The target was a DUF1566 domain-containing protein from Sulfurimonas.

Target sequence: MQKIFMLLFVLFSCTEAQEIVTDTEQKLQWLDTKDMQEFNGIWKLANSYCEALHVEQKDDWRLPTKKELQHLGESKKLKTKFRHLDTALYWSKDIDKSSDGFNAYTVYTGNGFVSSTDKCHTNKLVCVRKLQ

Starting minibinder: DEETQKLIRKLRKRVDDLIDQAAKKFDAKTLKEIAQKVHNVFEAVSAMGLSPDEKMVLFLKLFIEVLEEFLAQ

All structures and outcomes here were computed rather than measured, with each edit's effect inferred from a predicted interface.

The first candidate, p.Lys32Phe + p.His39Phe, left computed binding about level with the parent, here the starting design. On the binder's second helix, Lys32 had formed salt bridges with target Asp35 and Glu38, and His39 a hydrogen bond with target Thr122. The phenylalanines gave these up but stayed against the same surfaces, so aromatic packing may have made up for the polar bonds. Neither edit was kept.

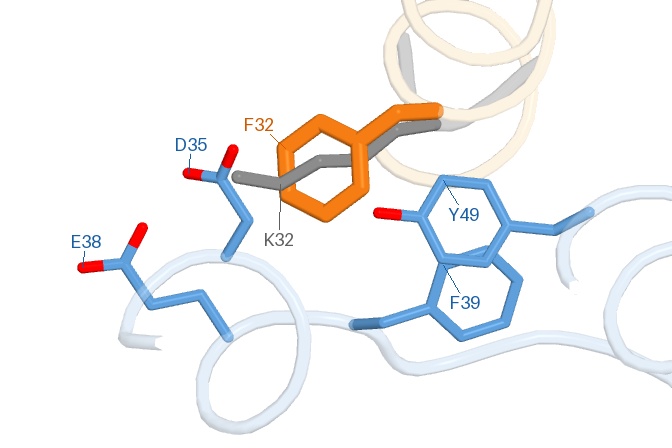
The p.Lys32Phe edit, with the old side chain in gray, the new one in orange, and target Asp35, Glu38, Phe39 and Tyr49 in blue. The close-ups each come from a single predicted structure, whose polar contacts are dashed; some don't hold up in repeat predictions, and the text doesn't count them.

With p.Lys32Glu + p.Ala35Ser, the modelled interaction got much weaker. Binder Glu32 still lay against target Phe39 and Tyr49, but now held a negative charge near Glu38, making repulsion a likely contributor. Binder Ser35 kept alanine's contact with Phe39. Elsewhere, binder Ile34 and Phe63 came away from target Leu45, and binder His39 lost its packing against Thr122.

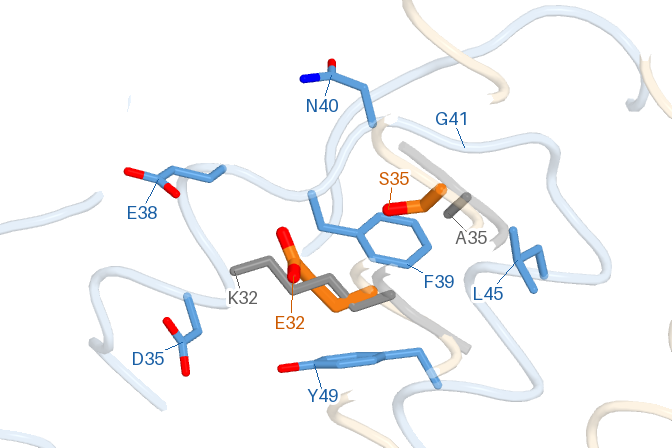
The edits p.Lys32Glu + p.Ala35Ser, with target residues including Asp35, Glu38, Phe39 and Tyr49.

Next, p.Lys32Glu + p.His39Trp was predicted to impair binding severely. The binder could not be placed reliably, so there were no new contacts to read. An acid facing target Asp35 and Glu38 was again a suspect, though the bulky tryptophan near target Asn40 and Thr122 could have contributed.

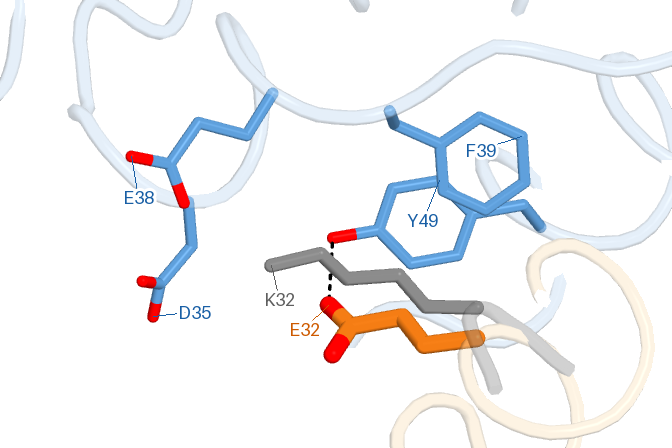
The p.Lys32Glu edit beside target Asp35, Glu38, Phe39 and Tyr49.

Computed binding also went down sharply with p.Arg12Pro + p.His39Leu, and the binding geometry became uncertain. Binder Arg12, on the first helix, had rested on target Phe102 and Cys120 and paired with Asp118. Proline cannot form that salt bridge and tends to break helices, while leucine cannot replace histidine's hydrogen bond to target Thr122. Since the first candidate had tolerated losing that bond, proline seemed the likelier cause.

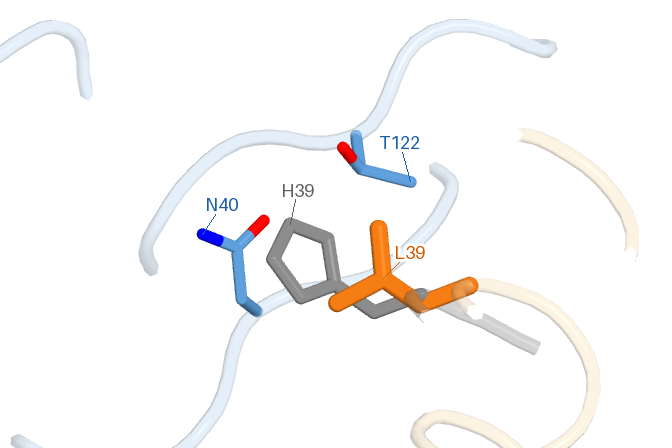
The p.His39Leu edit near target Asn40 and Thr122.

The single edit p.Arg9Glu was computed to be strongly unfavorable. Arg9, on the binder's first helix, had lain against target Phe102, whereas glutamate held no consistent contact. Arginine's flat, positive end suits an aromatic ring far better than a carboxylate does, which plausibly explained the loss.

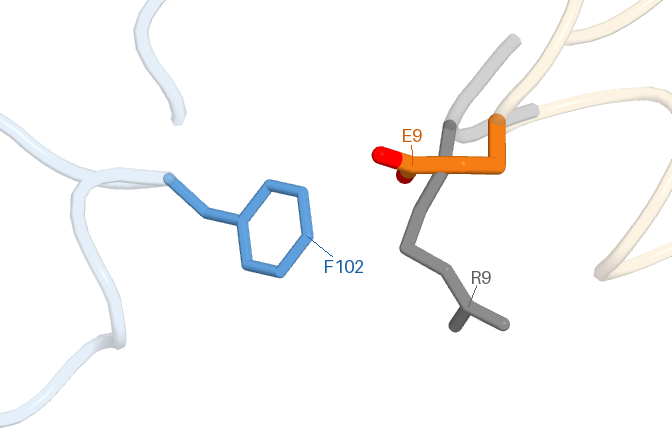
The p.Arg9Glu edit with target Phe102.

For p.Ala28Arg + p.Lys32Glu, the modelled interaction got far weaker, and no trustworthy arrangement emerged. Ala28, on the binder's second helix, had nestled among target Tyr49, Ala52 and Leu53, a largely nonpolar patch that might poorly accommodate a long, charged arginine. Its effect could not be separated from the charge reversal at binder position 32.

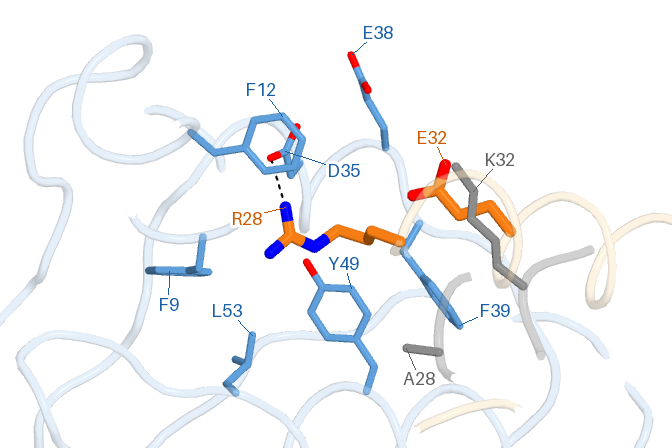
The edits p.Ala28Arg + p.Lys32Glu, with target residues including Asp35, Glu38, Tyr49 and Leu53.

The candidate p.Ile34Asn + p.Met56Gly was predicted to impair binding greatly. Binder Ile34 had touched target Leu45, and Met56, on the binder's third helix, had covered target Cys120. The new complex was too uncertain to inspect, but asparagine and glycine would both remove nonpolar surface, and both are poor helix formers.

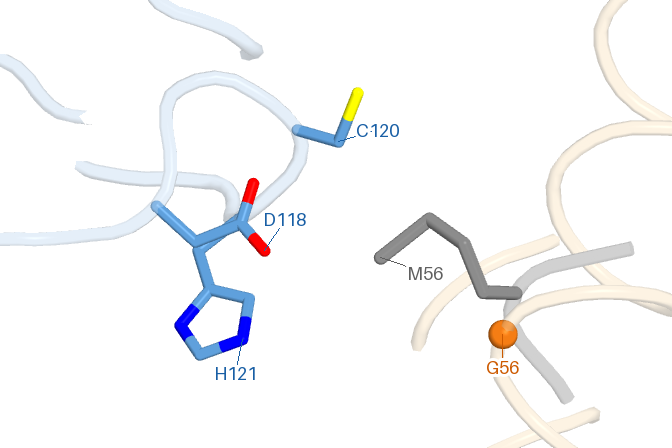
The p.Met56Gly edit near target Asp118, Cys120 and His121.

With p.Lys61Gln, computed binding went up. Neither lysine nor glutamine at this position on the binder's third helix made a lasting contact with the target, so the contacts did not explain the gain. This candidate became the parent.

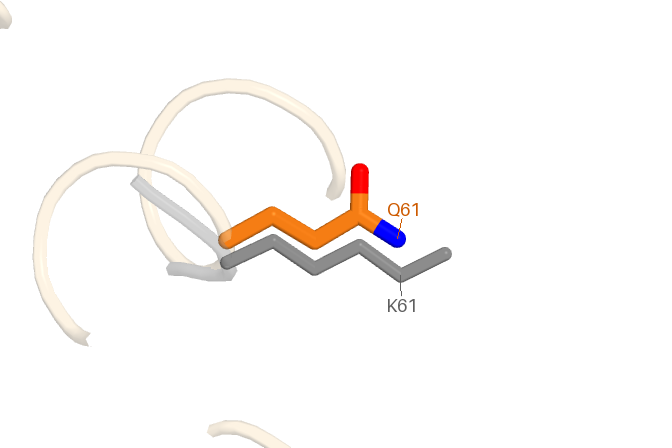
The p.Lys61Gln edit, with no target residue close enough to draw.

On that parent, p.Ala23Ser + p.Ala28Leu was computed to be highly unfavorable, leaving the binder's placement unresolved. Binder Ala23 had only grazed target Ser48, while Ala28 had sat against target Tyr49, Ala52 and Leu53. Leucine, like arginine earlier, may have been too large at position 28, though neither was tried alone.

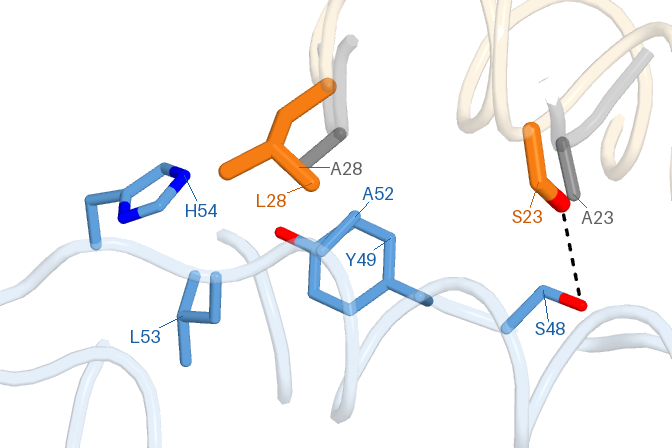
The edits p.Ala23Ser + p.Ala28Leu, with target Ser48, Tyr49, Ala52, Leu53 and His54.

The edit p.Asp1Asn made little difference to predicted binding. The binder's first residue had no persistent contact with the target before or after losing its side-chain charge, and the edit was not carried forward.

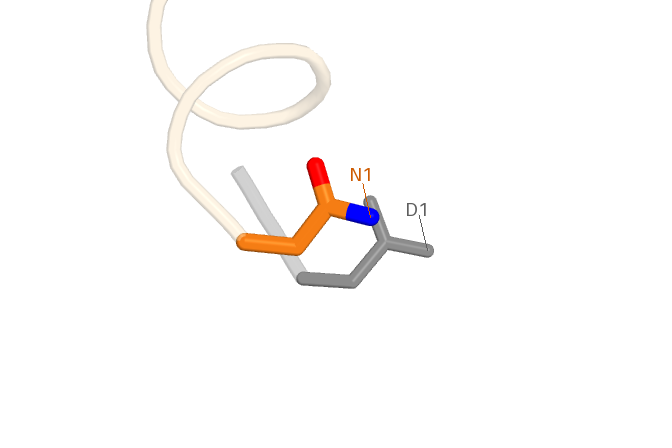
The p.Asp1Asn edit, with no target residue within drawing range.

Under p.Arg9Glu + p.Leu31Met, computed binding went down steeply. Binder Glu9 only brushed target Phe102, where arginine had packed against it. On the second helix, binder Leu31 had rested on target Ser48, while methionine made only glancing contacts with Phe39, Leu45 and Ser48. Because p.Arg9Glu had been so damaging alone, methionine's share was unclear.

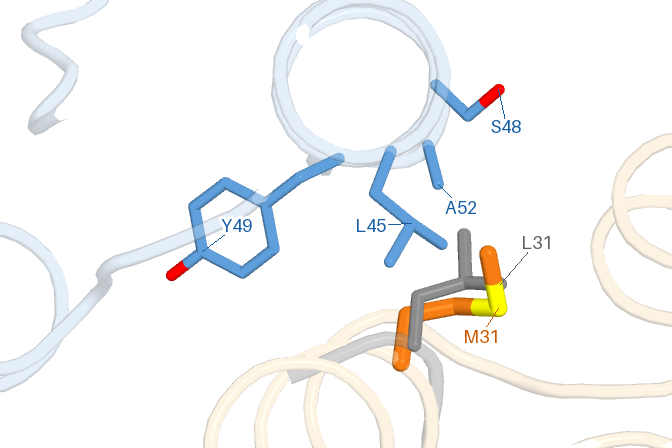
The p.Leu31Met edit with target Leu45, Ser48, Tyr49 and Ala52.

The pair p.Ile19Leu + p.Lys32Ile made the modelled interaction much weaker and yielded no dependable structure of the complex. Ile19, on the binder's first helix, had fitted against target Ile42, Lys44 and Leu45. Leucine branches differently, and isoleucine at binder position 32 cannot form salt bridges. Phenylalanine had lacked those bridges without evident cost, so shape at either position may have mattered more than the missing charge.

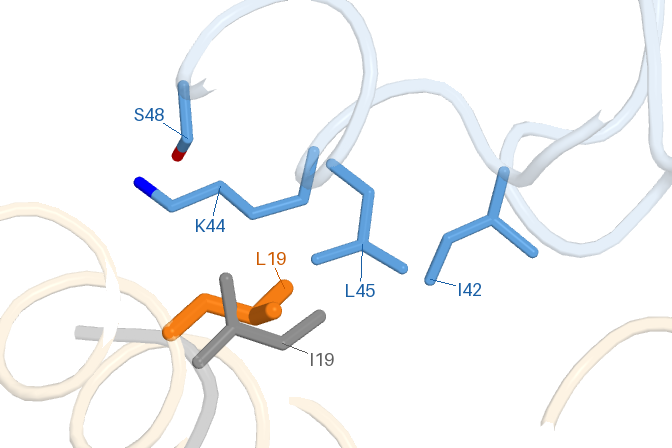
The p.Ile19Leu edit among target Ile42, Lys44, Leu45 and Ser48.

Then p.Val38Gly + p.Glu69Lys was predicted to improve binding greatly. Neither binder position, on the second and third helices respectively, engaged the target steadily before or after. Elsewhere, binder Lys32 gained a hydrogen bond to the backbone of target Asp35. A subtle shift in helix packing or a change in overall charge might have helped, but the contacts gave no direct explanation, and neither edit could be credited alone. Both joined p.Lys61Gln in the new parent.

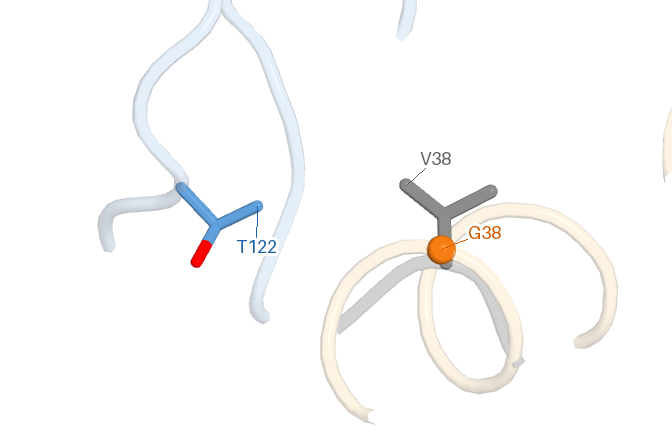
The p.Val38Gly edit with target Thr122.

Computed binding held roughly steady with p.His23 in place of alanine, the edit p.Ala23His. Where binder Ala23 had skimmed target Ser48, histidine hydrogen-bonded to it and lay against both Ser48 and Glu51. Target Leu45 gained contact with binder Ile34 and Ala35 but lost Phe63. The added contacts brought no clear benefit, and the parent stayed.

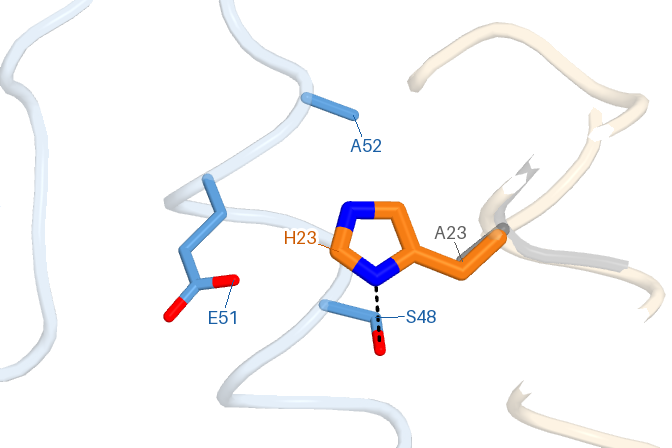
The p.Ala23His edit beside target Ser48, Glu51 and Ala52.

The candidate p.Phe42Tyr + p.Phe59Trp was computed to be about neutral. Binder Tyr42 kept the packing against target His121 and Thr122 and added a hydrogen bond to His121. Binder Trp59 stayed on target Ile42, reached Thr122, and traded packing against Cys120 for a hydrogen bond to its backbone. Meanwhile, binder Lys32 lost its bond to the backbone of target Asp35, perhaps offsetting the gains. The larger rings were tolerated but not kept.

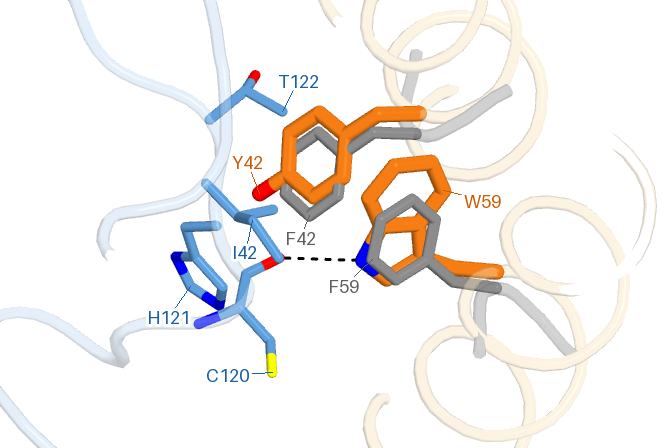
The edits p.Phe42Tyr + p.Phe59Trp, with target Ile42, Cys120, His121 and Thr122.

With p.Ile19Ser + p.Lys32Gly, the modelled interaction was essentially unchanged. Binder Ser19 retained only target Lys44, and Gly32 gave up the salt bridges and hydrogen bond, scarcely reaching target Phe39 and Tyr49. Binder Ala35 picked up target Leu45, while binder Asp16 lost Lys44. The contacts did not explain why so much could go at so little cost, though this parent may have been more forgiving than the previous one. The edits were set aside.

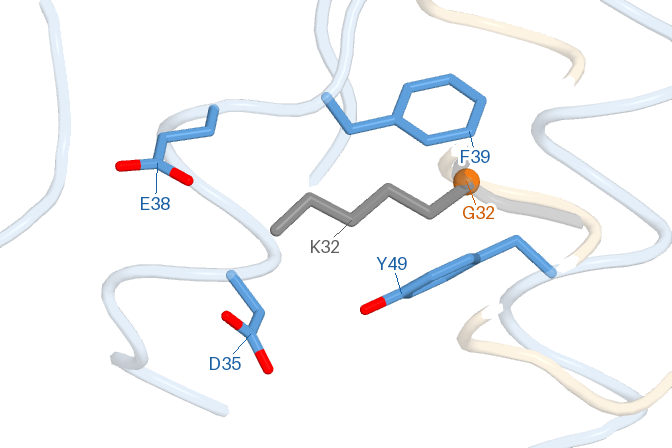
The p.Lys32Gly edit with target Asp35, Glu38, Phe39 and Tyr49.

Predicted binding stayed about the same for p.His39Tyr + p.Phe42Arg. Binder Tyr39 remained against target Asn40 and Thr122 without histidine's hydrogen bond. Binder Arg42 preserved the packing against target His121 and Thr122 and bonded to the backbone of Cys120, while binder Ile34 regained target Leu45. This patch seemed to accept varied side chains as long as they covered it. The parent was retained.

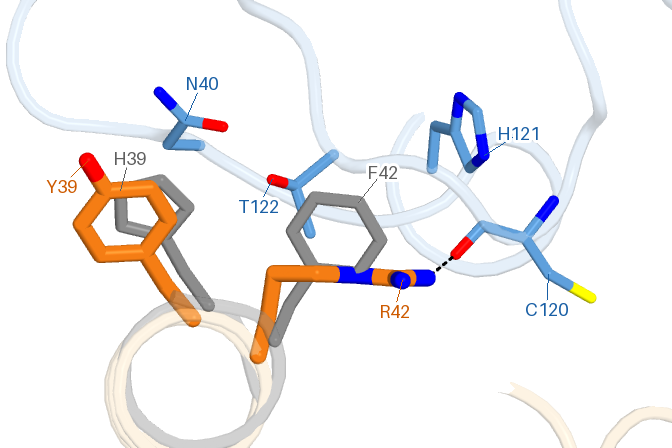
The edits p.His39Tyr + p.Phe42Arg, with target Asn40, Cys120, His121 and Thr122.

The best design overall carried p.Val38Gly + p.Lys61Gln + p.Glu69Lys. Its interface was predicted with confidence, and its modelled interaction was much stronger than that of the starting design.

Final sequence: DEETQKLIRKLRKRVDDLIDQAAKKFDAKTLKEIAQKGHNVFEAVSAMGLSPDEKMVLFLQLFIEVLEKFLAQ

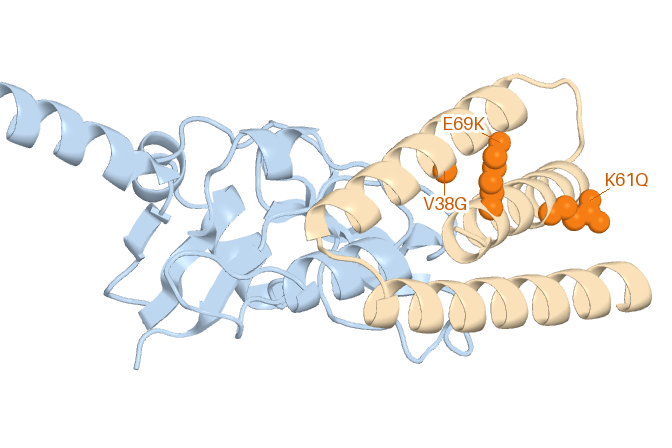
The whole final complex, with the target in pale blue, the binder in pale orange, and side chains that differ from the start as orange spheres.

Taken together, the predictions favored a binder that combined nonpolar packing with complementary charges. On the first helix, the clearest preference was for Arg9 over glutamate against target Phe102. Binder Arg12 and Asp20 paired with target Asp118 and Lys44, respectively. The target's Ile42, Leu45 and Cys120 were covered by the binder's hydrophobic Ile19, Met56, Phe59, Leu60 and Phe63, although serine at 19 and tryptophan at 59 were each tolerated in a paired edit.

On the second helix, the predictions favored keeping a small Ala28 against target Tyr49, Ala52 and Leu53. Binder Lys32 suited the target's acidic Asp35 and Glu38 but was dispensable in some combinations. Binder position 39 accepted histidine, phenylalanine or tyrosine, and position 42 accepted phenylalanine, tyrosine or arginine.

The predictions argued against glutamate at binder position 9 and, on the evidence of paired edits only, against glutamate at 32, proline at 12, bulk at 28, and stripping the nonpolar side chains from 34 and 56. New hydrogen bonds from edited side chains brought no clear advantage. The computed gains came from keeping the contact residues and editing positions without a steady hold on the target: Gln61, and Gly38 together with Lys69.